User: The target is a bacterial mRNA interferase. Where does the starting nanobody sit on it?

Target: MSRVREAPIAPAVRRRGEIWFADLDPIVGREQAGRRPVLIISDDTFSNGPADLVIVCPMTSTLRPIRSFVVIAPPEGGVTVPSAIMCHQVRTISVKRLIERWGAVSGATQQKVSDIVRILIP

Starting nanobody: QVQLQESGGGLVQPGGSLRLSCAASGFTVSSDIMNWVRQAPGEGREWVSSITARDGTTYYADSVKGRFTIARDNVKNTLYLLMDSLKSDDTAVYYCARQVGRYAFKFSFFGSWGQGTQVTVSS

Expert: It covers target strand residues including Arg36, Pro37, Met59 and Trp102, and the loops around Ser61 and Val81. The structures are predictions, and every binding verdict is computed from them rather than measured. Numbering runs sequentially along each chain, without an antibody scheme.

User: The binder's CDR3 Arg102 lies near target Arg36 and bonds to Ser61 through its backbone. Estimate whether arginine 102 to aspartate improves, impairs, or maintains binding.

Expert: Likely improves, making this mutant the running best. Aspartate keeps the backbone bonds, forms a salt bridge with target Arg36 and hydrogen-bonds to Gln32. Turning charge repulsion into attraction probably explains the gain.

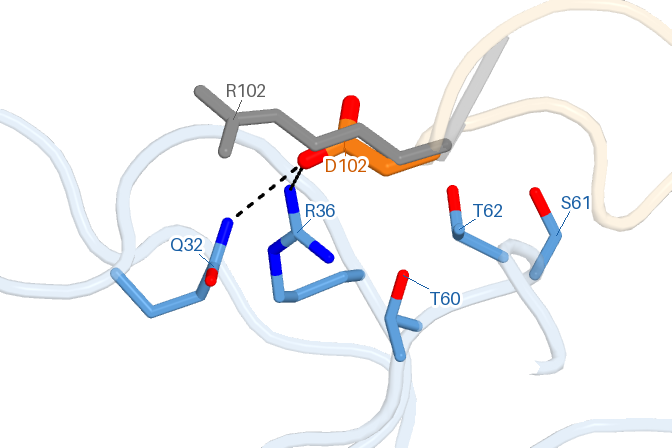
Arginine 102 to aspartate is shown with the old side chain gray, the new one orange, and target residues including Gln32, Arg36 and Ser61 blue. In every panel, a dashed line is a polar contact in that particular model; the text follows the consensus of the predictions, so the two can differ.

User: In CDR2, Thr52 rests against target Leu63. Would the threonine 52 to alanine mutant be predicted to bind weaker than the running best, or stronger?

Expert: Probably neither; roughly equal. Alanine still reaches Leu63, so the hydroxyl seems dispensable. Threonine stays.

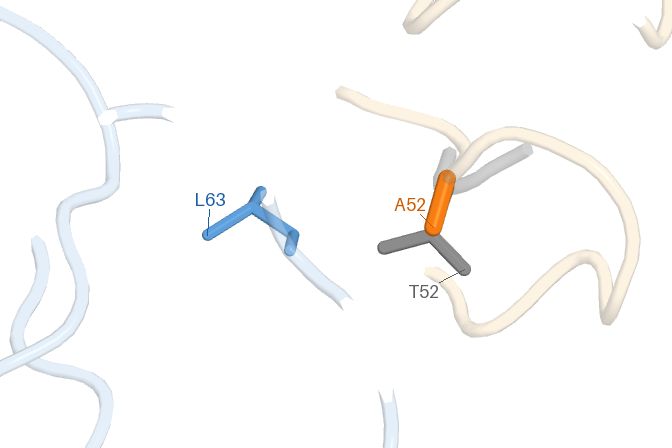
Threonine 52 to alanine appears beside target Leu63.

User: Binder Asp102 pairs with target Arg36, while binder Phe105 nestles against target Arg36, Pro37, Met59, Thr60, Ser61 and Ser83. Does aspartate 102 to serine, with phenylalanine 105 to threonine, weaken the interaction?

Expert: Yes, the predicted interaction weakens greatly. Serine hydrogen-bonds to Arg36 without a salt bridge, and threonine packs against only Pro37, Ser61 and Ser83. Lost charge pairing and lost burial may both matter, but this mutant cannot separate them.

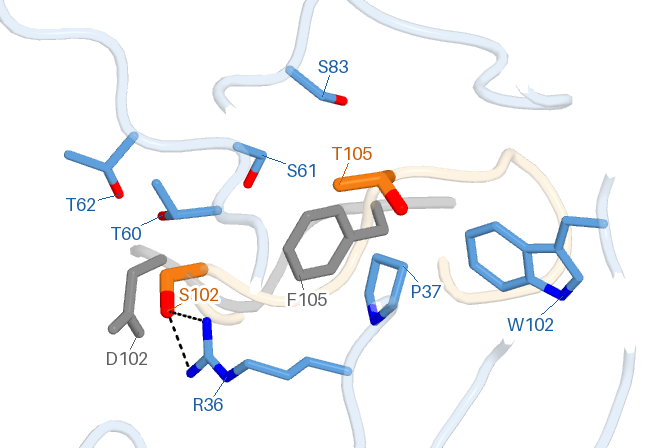
Aspartate 102 to serine and phenylalanine 105 to threonine appear with target Arg36, Pro37 and Ser61.

User: CDR3's Phe110 leans on target Val81. Estimate how phenylalanine 110 to valine affects binding.

Expert: It likely maintains it. Valine only grazes Val81, suggesting that this contact matters little or that small gains elsewhere compensate. Phenylalanine stays.

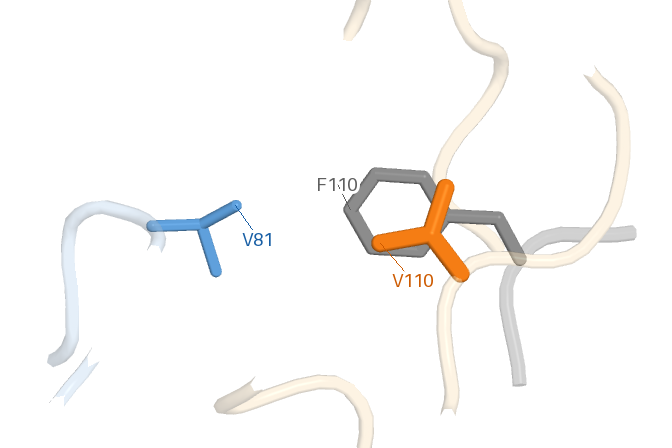
Phenylalanine 110 to valine appears beside target Val81.

User: CDR3's Phe107 lies against target Thr80 and Val81. Would the phenylalanine 107 to tyrosine mutant be expected to bind weaker or stronger?

Expert: Much weaker, most likely. Tyrosine keeps both contacts and adds a hydrogen bond to the Thr80 backbone, so the contacts do not explain the loss.

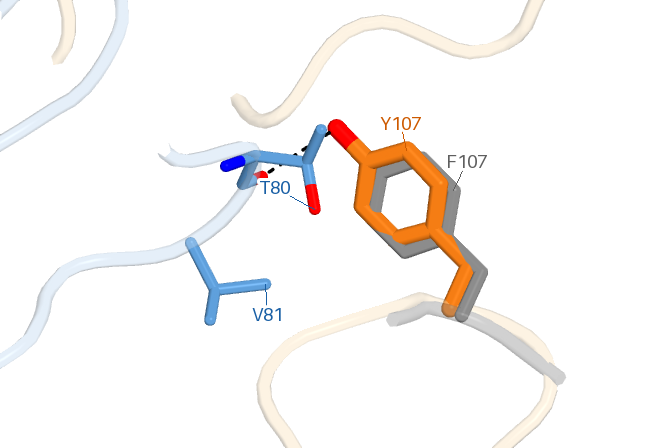
Phenylalanine 107 to tyrosine is drawn with target Thr80 and Val81.

User: The backbone of CDR3's Ala104 bonds to target Ser61. Does alanine 104 to tryptophan weaken the interaction?

Expert: Yes, it is predicted to. Tryptophan spreads across target Arg36, Pro37, Met59 and Trp102, while binder Gly101 and Asp102 each lose a backbone bond to Ser61. The ring may distort the loop by intruding on the patch that binder Phe105 uses.

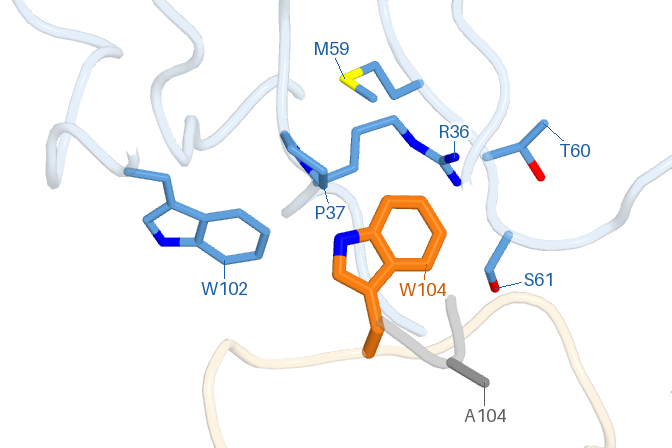
Alanine 104 to tryptophan appears with target Arg36, Pro37, Met59 and Trp102.

User: In CDR1, Ile33 touches target Leu63. Estimate whether isoleucine 33 to glutamine improves, impairs, or maintains binding.

Expert: Likely improves, and Gln33 joins Asp102 in the running best. Glutamine still lies against Leu63 and hydrogen-bonds to the target backbone at Ser61 and Leu63. Its amide seems to satisfy polar groups that isoleucine cannot.

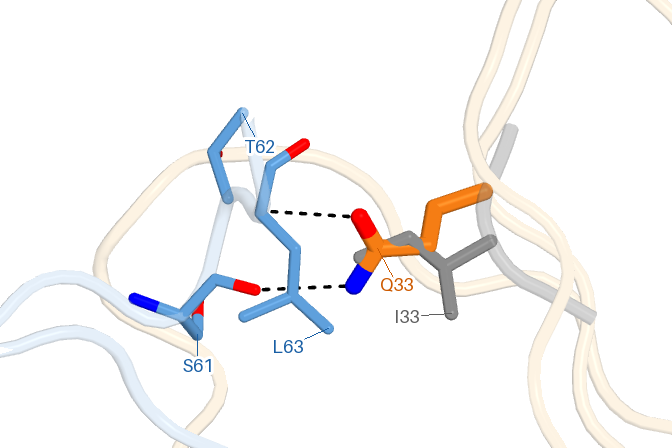
Isoleucine 33 to glutamine appears with target Ser61, Thr62 and Leu63.

User: Binder Phe105 covers the target patch around Arg36, Pro37, Met59 and Trp102. Is the phenylalanine 105 to methionine mutant predicted to bind weaker than the running best, or stronger?

Expert: Weaker, most likely. Methionine keeps most of the patch but loses Arg36, and several contacts elsewhere shift. A flexible chain probably fills this surface less well than a flat ring.

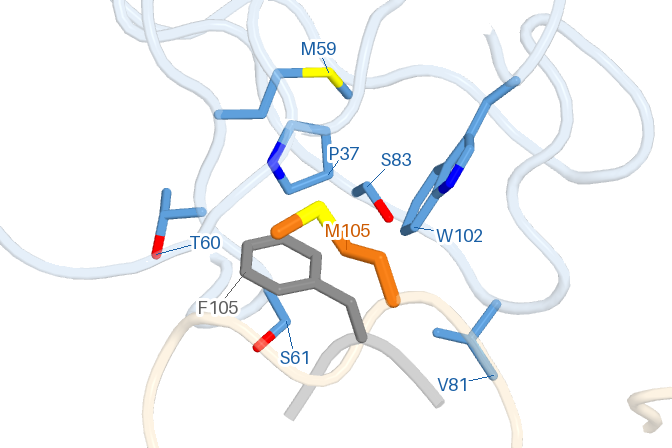
Phenylalanine 105 to methionine is drawn with target Pro37, Met59 and Trp102.

User: CDR1's Thr28 has no lasting contact with the target. Does threonine 28 to asparagine weaken the interaction?

Expert: No, the modelled interaction is essentially unaffected, presumably because asparagine does not engage the target either. Threonine stays.

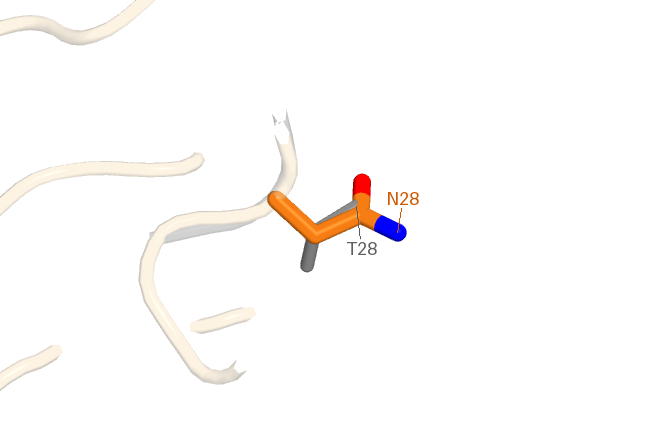
Threonine 28 to asparagine is shown with no target residue near enough to draw.

User: CDR3's Lys106 just brushes target Thr80 and Trp102. Estimate the effect of lysine 106 to phenylalanine.

Expert: It likely maintains binding. The ring settles against target Phe21 and Trp102, but this packing may be too peripheral to help. Lysine stays.

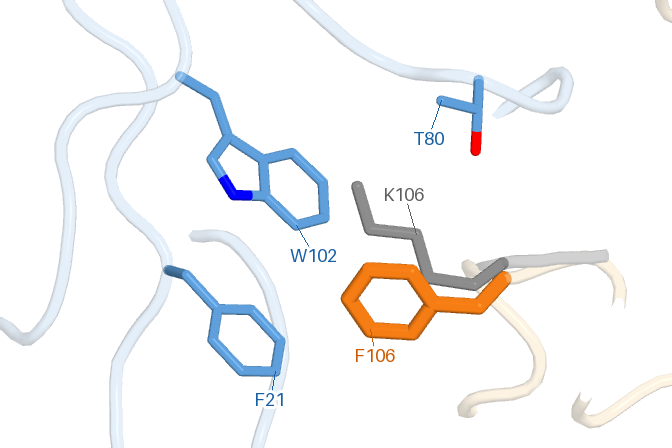
Lysine 106 to phenylalanine appears with target Phe21, Thr80 and Trp102.

User: Binder Ala104 still has its backbone bond to target Ser61. Would the alanine 104 to tyrosine mutant be expected to bind weaker or stronger?

Expert: Probably neither, so alanine stays. Tyrosine keeps that bond and, unlike tryptophan, stays off the patch under binder Phe105. Bulk here seems tolerable when it does not intrude.

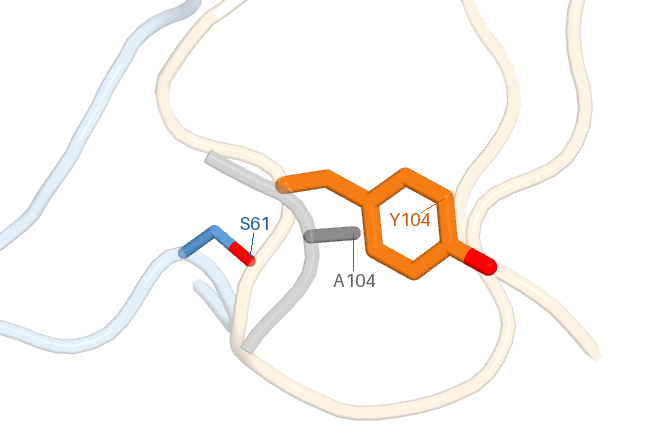
Alanine 104 to tyrosine appears beside target Ser61.

User: Binder Lys106 only skims target Thr80 and Trp102. Does lysine 106 to tyrosine weaken the interaction?

Expert: No, predicted binding is about the same. Like phenylalanine, tyrosine meets target Phe21 and Trp102, again suggesting that an aromatic ring adds little here. The running best is unchanged.

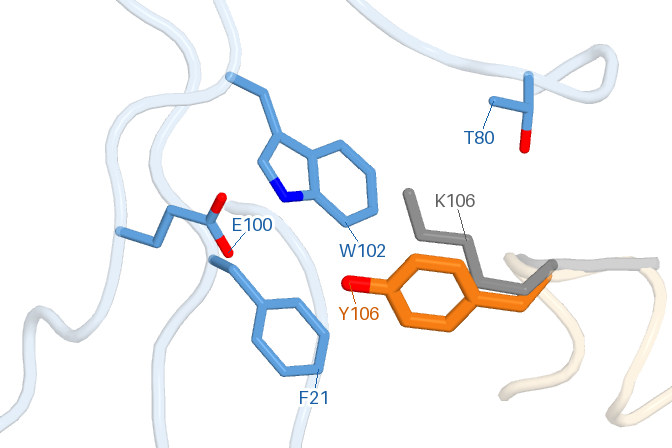
Lysine 106 to tyrosine is drawn with target Phe21, Glu100 and Trp102.

User: With Gln33 in the binder, its Phe107 rests on target Val81 alone. Estimate how phenylalanine 107 to tyrosine affects binding now.

Expert: It likely impairs it. Tyrosine again keeps Val81 and bonds to the target's Thr80 backbone. The contacts explain neither loss, though stripping water from the hydroxyl might cost more than the bond returns.

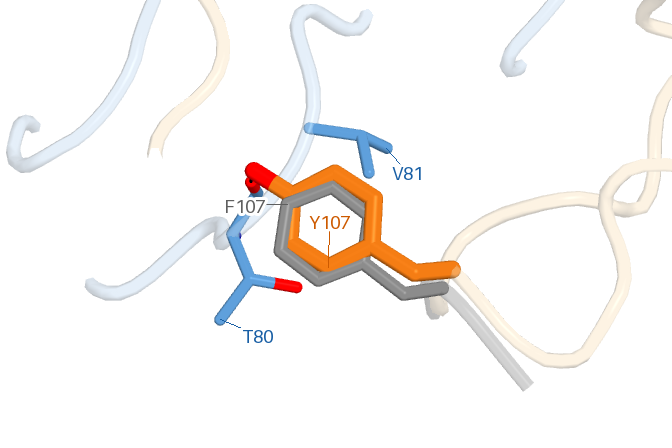
Phenylalanine 107 to tyrosine appears beside target Thr80 and Val81.

User: CDR2's Thr57 grazes target Pro65, and CDR3's Tyr103 bonds through its backbone to target Ser61. Would threonine 57 to isoleucine, with tyrosine 103 to leucine, make predicted binding weaker or stronger?

Expert: Stronger, most likely, and both substitutions enter the running best. Isoleucine still hardly reaches Pro65, while leucine keeps the backbone bond and lies against target Arg36. Packing along the arginine's hydrocarbon stem could help, but neither substitution is tested alone.

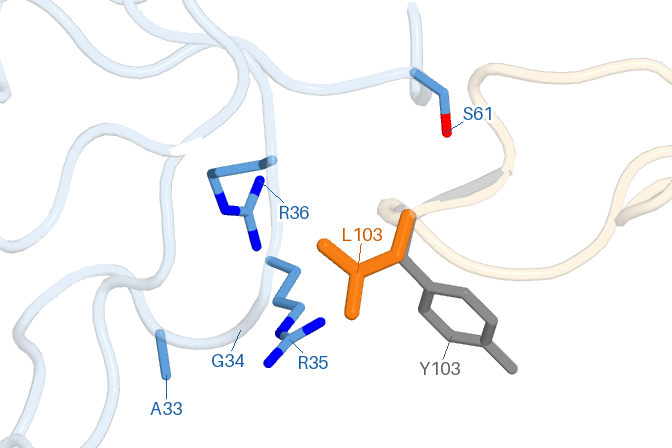
Tyrosine 103 to leucine appears with target Arg35, Arg36 and Ser61.

User: Binder Gln33 bonds to the target backbone at Ser61 and Leu63, and CDR3's Gln99 lightly touches target Ser61 and Val81. Does glutamine 33 to tryptophan, with glutamine 99 to serine, weaken the interaction?

Expert: Yes, a large loss is predicted. Tryptophan presses against target Thr62 and Leu63 without those hydrogen bonds, and serine makes no lasting contact. The missing bonds are a plausible cause, though either substitution could contribute.

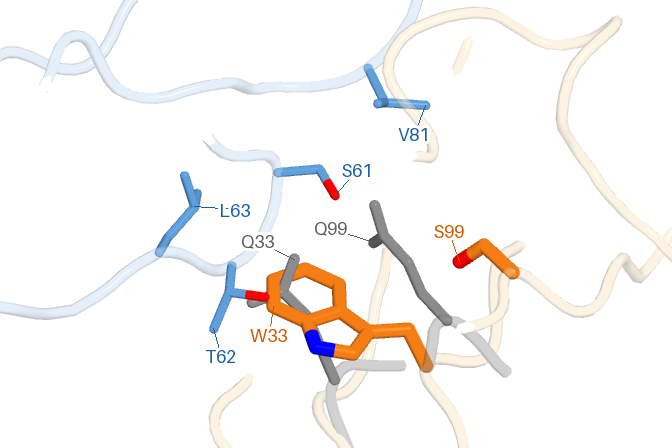
Glutamine 33 to tryptophan and glutamine 99 to serine appear with target Ser61, Leu63 and Val81.

User: Besides its hydrogen bonds, binder Gln33 packs against target Leu63. Estimate whether glutamine 33 to histidine improves, impairs, or maintains binding.

Expert: Likely impairs. Histidine touches target Thr62 and keeps the Leu63 backbone bond, but loses the Ser61 bond and the Leu63 packing. Its rigid ring probably cannot span the loop as glutamine does.

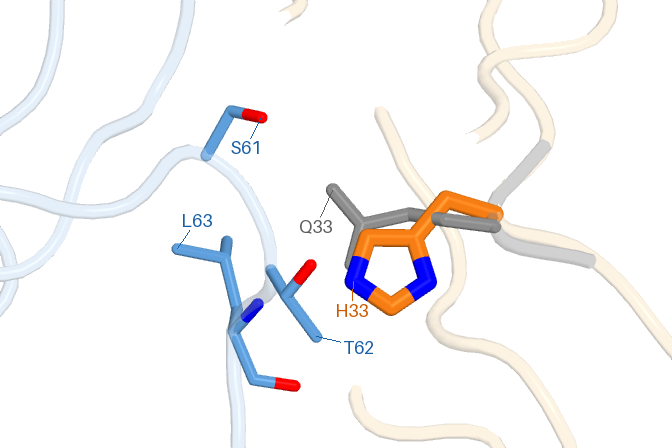
Glutamine 33 to histidine is drawn with target Ser61, Thr62 and Leu63.

User: Binder Gln99 skims target Ser61 and Val81, while binder Leu103 rests on target Arg36 and bonds to Ser61. Would the mutant combining glutamine 99 to asparagine with leucine 103 to glutamine be expected to bind weaker or stronger?

Expert: Weaker, most likely. Asparagine only brushes Ser61. Glutamine keeps leucine's contacts and adds a bond to the target's Arg35 backbone, but binder Gly101 loses its bond to Ser61. A shifted loop or added polarity at 103 may be responsible; the two substitutions cannot be separated.

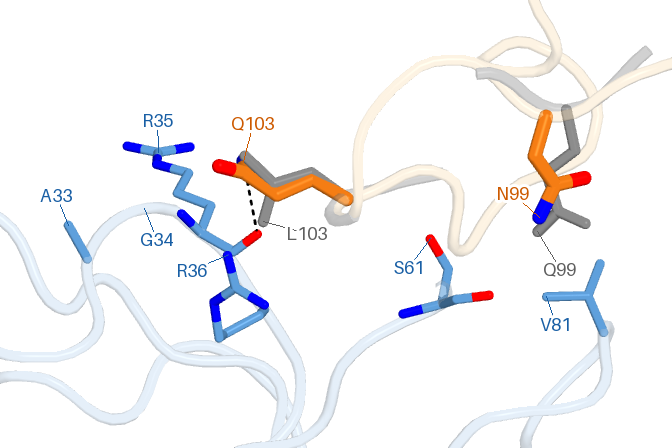
Glutamine 99 to asparagine and leucine 103 to glutamine appear with target Arg35, Arg36 and Ser61.

User: Which design is best overall?

Expert: The one combining isoleucine 33 to glutamine, threonine 57 to isoleucine, arginine 102 to aspartate and tyrosine 103 to leucine. It is predicted to bind far better than the start, with a confidently modelled interface.

Final nanobody: QVQLQESGGGLVQPGGSLRLSCAASGFTVSSDQMNWVRQAPGEGREWVSSITARDGITYYADSVKGRFTIARDNVKNTLYLLMDSLKSDDTAVYYCARQVGDLAFKFSFFGSWGQGTQVTVSS

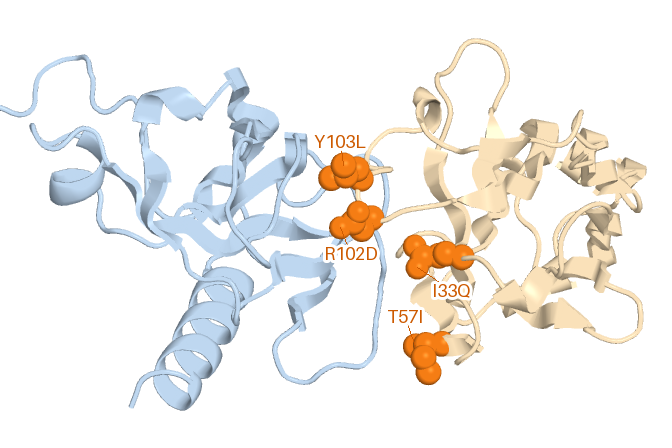
The whole final complex shows the target in pale blue and the binder in pale orange, with side chains that differ from the start as orange spheres.

User: What does this target want from a binder?

Expert: The predictions favor a CDR3 whose backbone at 101 to 104 grips target Ser61, with aspartate at 102 facing target Arg36 and glutamine at 33 bonding to the target backbone at Ser61 and Leu63. They favor phenylalanine at binder 105, over the target's Pro37, Met59 and Trp102 patch, and at 107, against target Val81. Binder Ile57 and Leu103 are favored as a pair. Binder Trp47 and Tyr59 supply further packing, though their importance is untested.

Binder positions 28, 52, 106 and 110 tolerate the substitutions tried without predicted gain. The predictions disfavor arginine at 102, histidine at 33, tryptophan at 104, methionine at 105 and tyrosine at 107, even where these add contacts.